The target was 2-amino-4-hydroxy-6-hydroxymethyldihydropteridine diphosphokinase.

Target sequence: MALISASIGSNIDREHHVRTCLDALASTFGSLAVSRVFESEPVGFEDGRNFFNLVVAFESDWMVGELQAWCKRLEFANGRRKESPKFSPRTLDIDLLTVGDLIGEHDGVELPRGEILQHAFVLQPLAELLPEARHPRDGRTYGELWENFNAPDQRLWPVGFSWQPHAVR

Starting minibinder sequence: METLAEILKEFPVLSVTVEDDGDDKYVILTDKESGIFFVFDEKEIESSFSFFSKNFKSFASEEYLIKKIFKALKKLLRRR

The predicted pose of the binder on its target:
Amino acid sequence: MALISASIGSNIDREHHVRTCLDALASTFGSLAVSRVFESEPVGFEDGRNFFNLVVAFESDWMVGELQAWCKRLEFANGRRKESPKFSPRTLDIDLLTVGDLIGEHDGVELPRGEILQHAFVLQPLAELLPEARHPRDGRTYGELWENFNAPDQRLWPVGFSWQPHAVR
Amino acid sequence: METLAEILKEFPVLSVTVEDDGDDKYVILTDKESGIFFVFDEKEIESSFSFFSKNFKSFASEEYLIKKIFKALKKLLRRR
């Protein structure tokens, strides 16, 4: 059993795709811890849709390759098959961040994910969930990493979000 | 034993939702101040308590509260 952390992002039908992702994670892995949902501005000058970003944590004994394949299948399921002229994009991103204390390439996946130390939209929600956990390579806690993170051009803010697995729809 | 409703009156920053979609029942515990939330499968309450107690600072610092909530949840879900 290892503690798994993953990053979730969506910039179209964001509430729907995040809810679908959380439903799938809960159905497959059971108990989840879920950060606040943050909204972040896209990089660049052009109008782009803002993202929802969050981090989840759960326990699993699955191999890295199995976890990665599951994430990829979920992304494709939420992107739908090509119906390309309208709204059939792959708008759900789910990325493994850590698998226990693994370091390096495992089943084609680099761990811990480099973006943890590079992007506020990954680090802030991760530090919120697991402030006492240590980055496997850096050795500092995520709380410490966030306190010392200095990227004023990476703006994000928490938003209201509710999730109920019940099929109310 | 205190009911879940009685426990939650003591801790107004927490909310609990129990959902039943016919096949599965989920419990969502939300910390309204932080926005962090925790999802349990009803069949996995004991392992859920262990997972959250082991891995999350807020659980570790408020263990007796979380224990009361999990005990009340076990009773609630068993009584359906």

All structures and binding outcomes described here were computed, and none was tested by experiment.

The first mutant introduced Ile36→Leu into the starting design, which served as the initial reference. Ile36, on the binder's third strand, lay against target Glu128 and Leu129. The mutant was a poorer predicted binder and was discarded. It could not be placed reliably on the target, so its contacts were unknown. Leucine is about as large and hydrophobic as isoleucine, which suggested that shape mattered, perhaps through the β-branching that suits isoleucine to a strand.

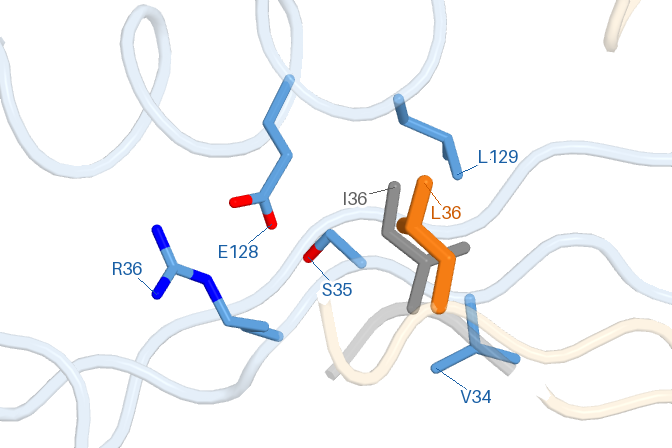
Binder Ile36→Leu near target Ser35, Glu128 and Leu129, with the old side chain in gray, the new one in orange and target residues in blue. These views use one predicted model apiece and draw its polar contacts as dashes; the text goes by what most predictions agree on, which may be fewer bonds.

Phe38→Val, on the same strand, replaced a ring that rested on target Ala33. Predicted binding was reduced, and Phe38 was retained. No dependable model of the complex emerged. A small alanine leaves room for a large partner, and valine may have been too short to fill that space.

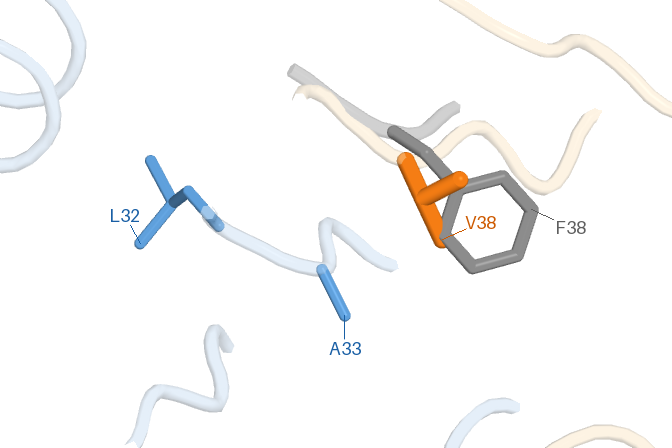
Binder Phe38→Val beside target Leu32 and Ala33.

Gly35→Tyr altered the start of the third strand, where glycine only grazed target Arg36. The substitution was predicted to be deleterious and was dropped. The mutant had no well-defined position on the target. The bulky ring may have lacked room, or the binder may have needed a backbone conformation that glycine adopts more easily than other residues.

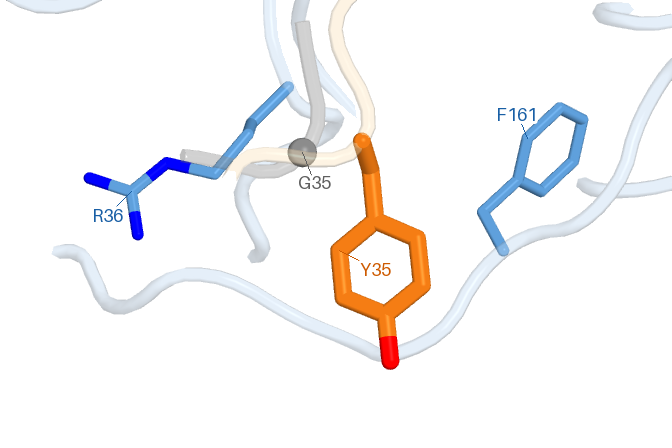
Binder Gly35→Tyr with target Arg36 and Phe161.

Asp21→Lys reversed a charge on the binder's first strand, where aspartate made only marginal contact with target His166. This mutant was predicted to bind better and became the reference. Lys21 formed a salt bridge with target Asp23, while binder Asn55 lost its packing against target Leu3. The gain probably came from placing a long, positive side chain within reach of a carboxylate that aspartate would have tended to repel.

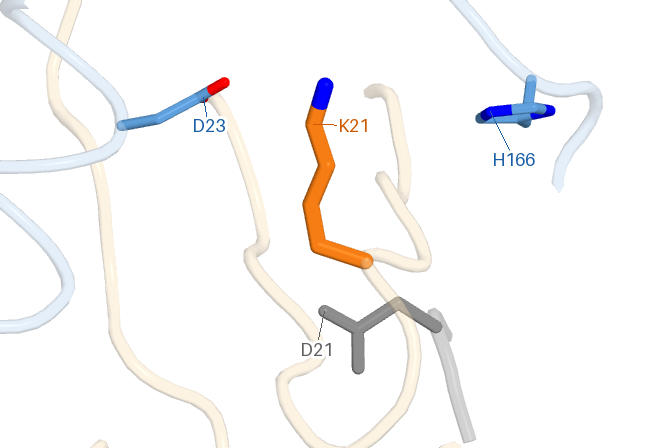
Binder Asp21→Lys with target Asp23 and His166.

Glu19→Val changed another first-strand residue, one that had lightly brushed target Trp163, Gln164 and Pro165. Predicted binding was improved, and Val19 joined Lys21 in the reference. Both Val19 and binder Ile28 now packed against target Gln164. Binder Phe40 gained contact with target Ser31, binder Phe51 exchanged target Leu3 for Ala33, and binder Phe52 lost its packing on target Ser31 and Leu32. A compact, uncharged residue with a preference for strands probably sat against this surface more easily than glutamate.

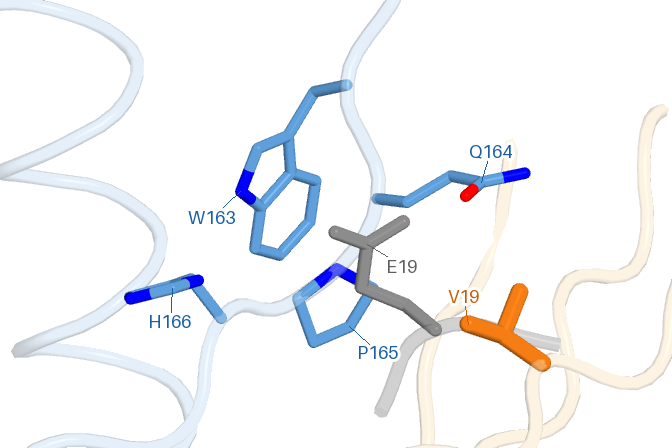
Binder Glu19→Val beside target Trp163, Gln164 and Pro165.

Phe38→Ile put a branched aliphatic side chain in place of the ring covering target Ala33. The mutant was a far poorer predicted binder and was set aside. Ile38 scarcely reached target Leu32 and Ala33. Binder Phe51 also lost its packing on Ala33, and target Glu59 lost both a salt bridge with binder Lys54 and a hydrogen bond with binder Asn55. Together with the valine result, this suggested that hydrophobicity was insufficient at position 38, and that the broad ring helped to seat the neighboring helix.

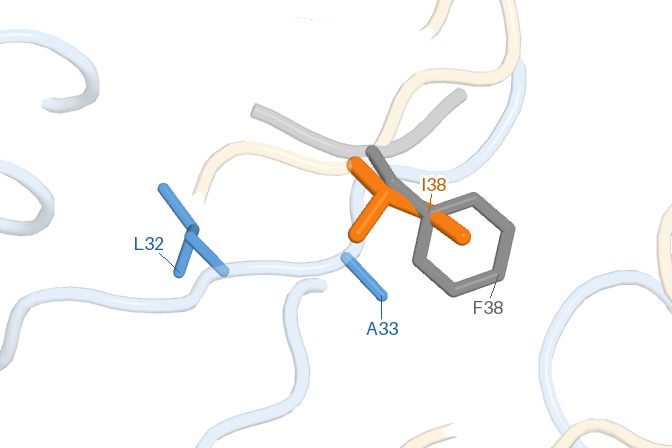
Binder Phe38→Ile beside target Leu32 and Ala33.

Phe40→Asn exchanged a third-strand ring, packed against target Ser31, for a small amide. Predicted binding was greatly reduced, and the reference stood. The modelled complex was too uncertain for contacts to be assigned. Asparagine is polar and a poor strand former, and either property could have unsettled the strand that paired with the target.

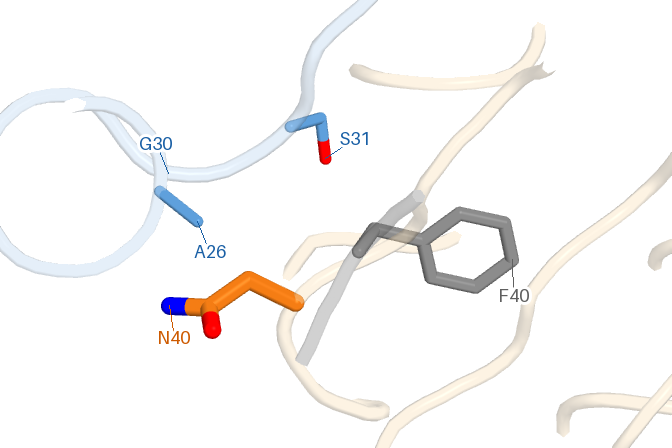
Binder Phe40→Asn near target Ala26, Gly30 and Ser31.

The double mutant Val39→Met + Phe56→Val altered two hydrophobic contacts. Val39, on the third strand, shared a backbone hydrogen bond with target Leu32 and leaned on target Trp163 and Pro165. Phe56, in a binder loop, covered target Ala33, Leu129 and Leu130. The pair was predicted to be strongly deleterious, and neither substitution was kept.

Met39 preserved the contacts of valine and added target Ala26, whereas Val56 only skimmed target Ala33 and Leu129. Elsewhere, binder Lys21 gained a hydrogen bond to the backbone of target Pro165 and binder Phe51 met target Leu3, but binder Asn55 lost its hydrogen bond to target Glu59. The lost packing at position 56 was the likelier cause, although the substitutions were not tested separately.

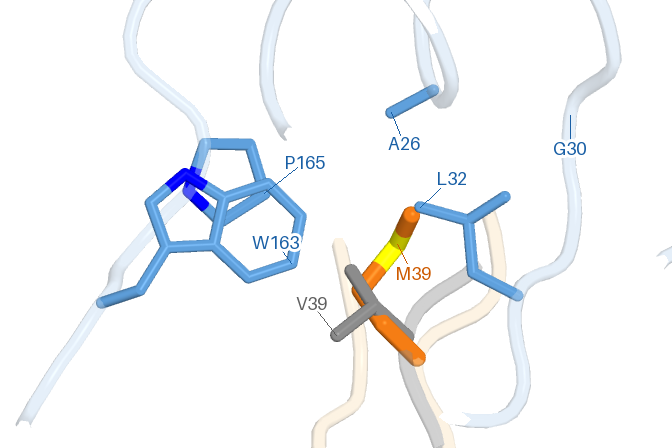
Binder Val39→Met among target Ala26, Leu32, Trp163 and Pro165.

Ser34→Glu placed a negative charge in the loop before the third strand, where serine had made faint contact with target Arg36 and Glu128. The mutant was predicted to bind much worse, so Ser34 remained. No trustworthy binding arrangement was obtained. Repulsion from target Glu128 and crowding of the loop were both plausible, but there were no contacts to distinguish them.

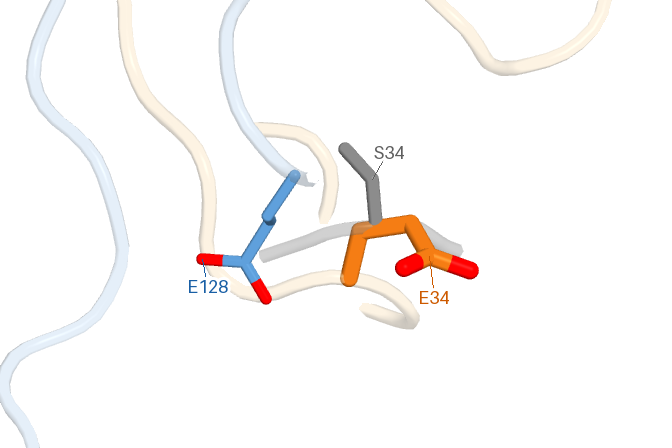
Binder Ser34→Glu near target Glu128.

Val39→Phe + Ser58→Asn combined changes in the binder's third strand and third helix. Val39 had paired through its backbone with target Leu32 and touched target Trp163 and Pro165, while Ser58 had no consistent partner on the target. The double mutant was a better predicted binder, and both substitutions entered the reference.

Phe39 kept those interactions and extended to target Ala26, while Asn58 just reached target Glu132. Binder Glu44 gained packing on target Gly30, although binder Val19 and Ile28 lost theirs on target Gln164. Fuller occupation of the hydrophobic site by the ring was a reasonable explanation, but a contribution from Asn58 could not be excluded.

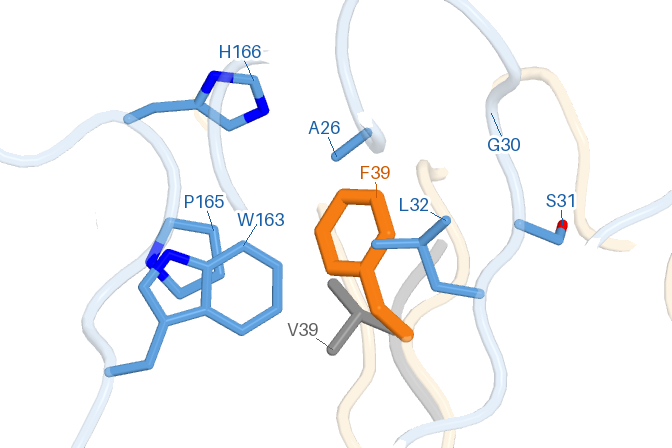
Binder Val39→Phe among target Ala26, Leu32, Trp163 and Pro165.

Tyr26→Ile replaced a second-strand ring that spanned target Pro165 and His166. Predicted binding was sharply reduced, and tyrosine was retained. Ile26 still packed against Pro165 but no longer against His166, and the contact between binder Glu44 and target Gly30 disappeared. Aromatic faces pack well against proline and histidine rings, and the shorter isoleucine apparently could not cover both.

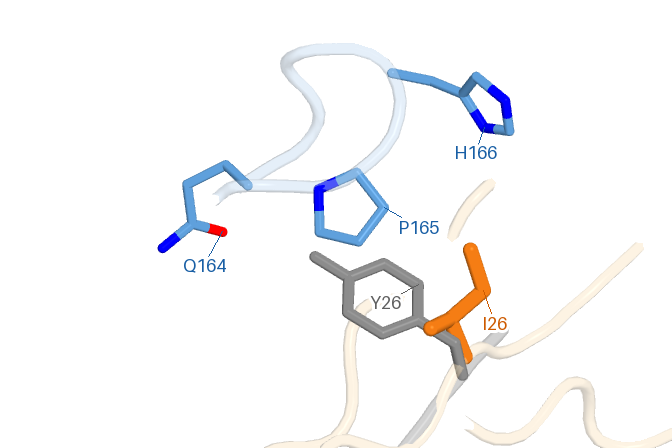
Binder Tyr26→Ile beside target Gln164, Pro165 and His166.

Phe56→His changed the loop residue that lay over target Ala33, Leu129 and Leu130. The result was a much poorer predicted binder, which was not carried forward. His56 made no persistent contact with the target, and binder Phe51 lost its packing on target Ala33. The smaller, more polar ring was probably ill suited to this aliphatic patch. Considered alongside the earlier valine, it pointed to a need for both size and hydrophobicity.

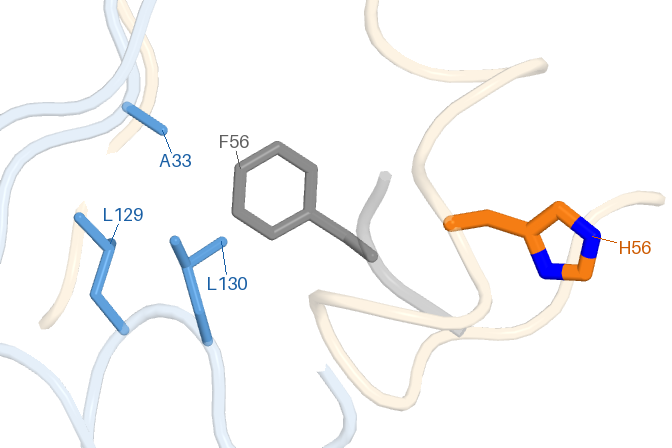
Binder Phe56→His with target Ala33, Leu129 and Leu130.

Phe40→Val shortened the third-strand side chain that rested on target Ser31. The substitution was predicted to be beneficial, and the mutant became the reference. Val40 itself hardly met Ser31, and packing was lost between binder Glu44 and target Gly30 and between binder Phe51 and target Ala33. Binder Asp24, however, gained a hydrogen bond to the backbone of target Ala167. The local contacts did not explain the improvement. The contrast with asparagine suggested that a nonpolar, strand-favoring residue mattered more here than a large contact surface.

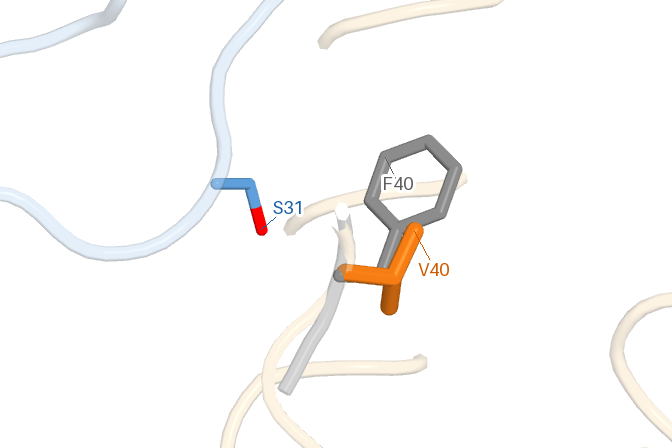
Binder Phe40→Val beside target Ser31.

Asn55→Phe introduced a ring on the binder's second helix, where asparagine had lain against target Leu3. The mutant was predicted to bind worse, leaving the reference unchanged. Phe55 packed against target Ala33, Ala57, Leu129 and Leu130, but its neighbor Phe56 lost its packing on Ala33 and Leu129. Binder Ile28 gained target Pro165 and binder Phe51 gained target Leu32 and Ala33, while the hydrogen bond from binder Asp24 was lost. The new ring seemed to compete with Phe56 for a patch that was already well covered.

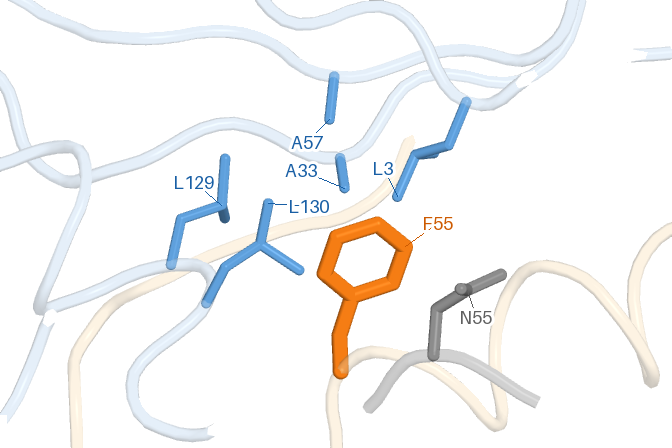
Binder Asn55→Phe near target Leu3, Ala33, Ala57, Leu129 and Leu130, with the old binder superimposed on the new pose.

Ile36→Pro replaced the strand residue that, in the current reference, contacted target Ser35, Glu128 and Leu129. It was predicted to be highly deleterious and was rejected. Pro36 made only glancing contact with those residues and with target Val34 and Arg36. Binder Ile28 gained packing on target Pro165, but binder Asp24 lost its hydrogen bond to target Ala167. Proline restricts the backbone and lacks an amide hydrogen, so it probably distorted the strand as well as giving up isoleucine's packing.

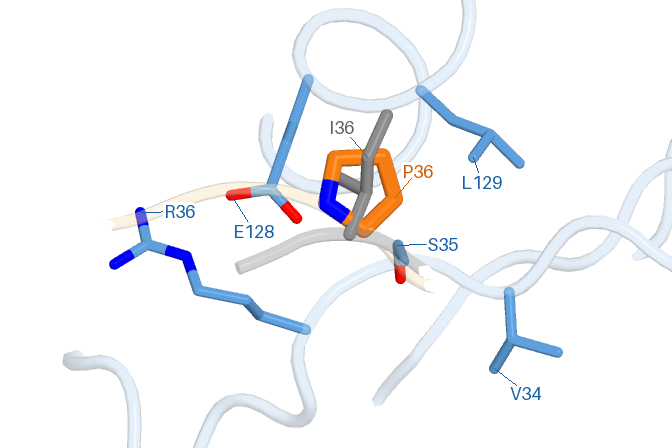
Binder Ile36→Pro beside target Val34, Ser35, Arg36, Glu128 and Leu129.

Ile36→Pro + Lys54→Arg paired the same substitution with a conservative one on the second helix. Ile36 had packed against target Ser35, Glu128 and Leu129, and Lys54 had formed a salt bridge with target Glu59. Predicted binding was severely reduced, and neither change was adopted. The mutant's position on the target could not be established. Proline alone had already caused a large predicted loss and was the likely cause, leaving the effect of arginine itself unresolved.

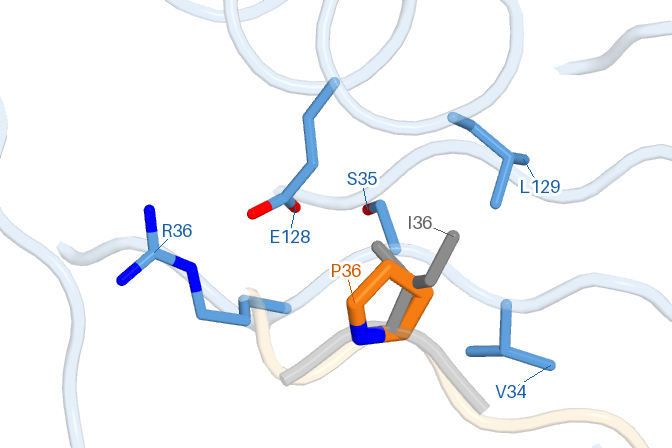
Binder Ile36→Pro in the double mutant, with target Ser35, Glu128 and Leu129.

The best design overall carried Glu19→Val + Asp21→Lys + Val39→Phe + Phe40→Val + Ser58→Asn. It was a far better predicted binder than the starting design, and its interface was modelled with confidence.

Final sequence: METLAEILKEFPVLSVTVVDKGDDKYVILTDKESGIFFFVDEKEIESSFSFFSKNFKNFASEEYLIKKIFKALKKLLRRR

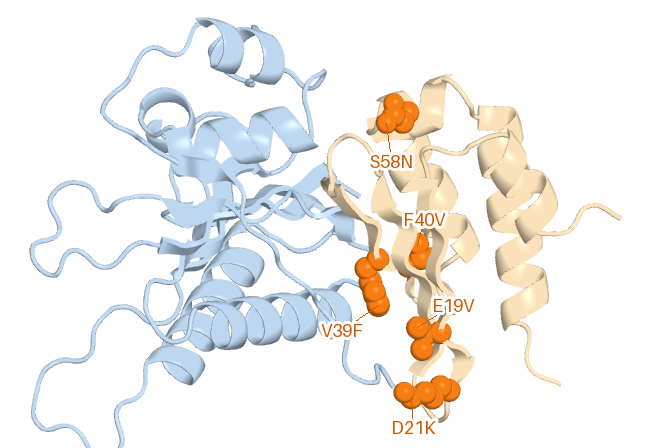
The whole final complex, with the target in pale blue, the binder in pale orange and the side chains that differ from the start as orange spheres.

The predictions favored a binder whose third strand paired with a target strand, through backbone hydrogen bonds from binder Phe37 to target Val34 and from binder Phe39 to target Leu32. Hydrophobic binder side chains surrounded this pairing: Ile36 against target Ser35, Glu128 and Leu129, Phe37 against target Val34 and Trp163, and Phe38 over target Ala33. Large rings were also preferred at binder position 56, over target Ala33, Leu129 and Leu130, and at position 26, against target Pro165. Phe39 filled the site between target Ala26, Trp163 and Pro165, although its predicted benefit was seen only together with Asn58.

Around this core, the predictions favored valine at binder positions 19 and 40 and a positive charge at position 21. Lys21 had reached target Asp23 when introduced, though that salt bridge was not among the final design's main contacts. The final model also showed binder Phe51 and Phe52 packed against the target, and salt bridges from binder Lys54 and Lys57 to target Glu59 and Glu132, respectively, but none of these residues was tested alone.

The predictions disfavored smaller or more polar replacements for the binder's rings at positions 26, 38 and 56, leucine or proline at 36, glutamate at 34, tyrosine at 35 and asparagine at 40. They also disfavored an extra ring at 55, whose new contacts came at the expense of those made by Phe56.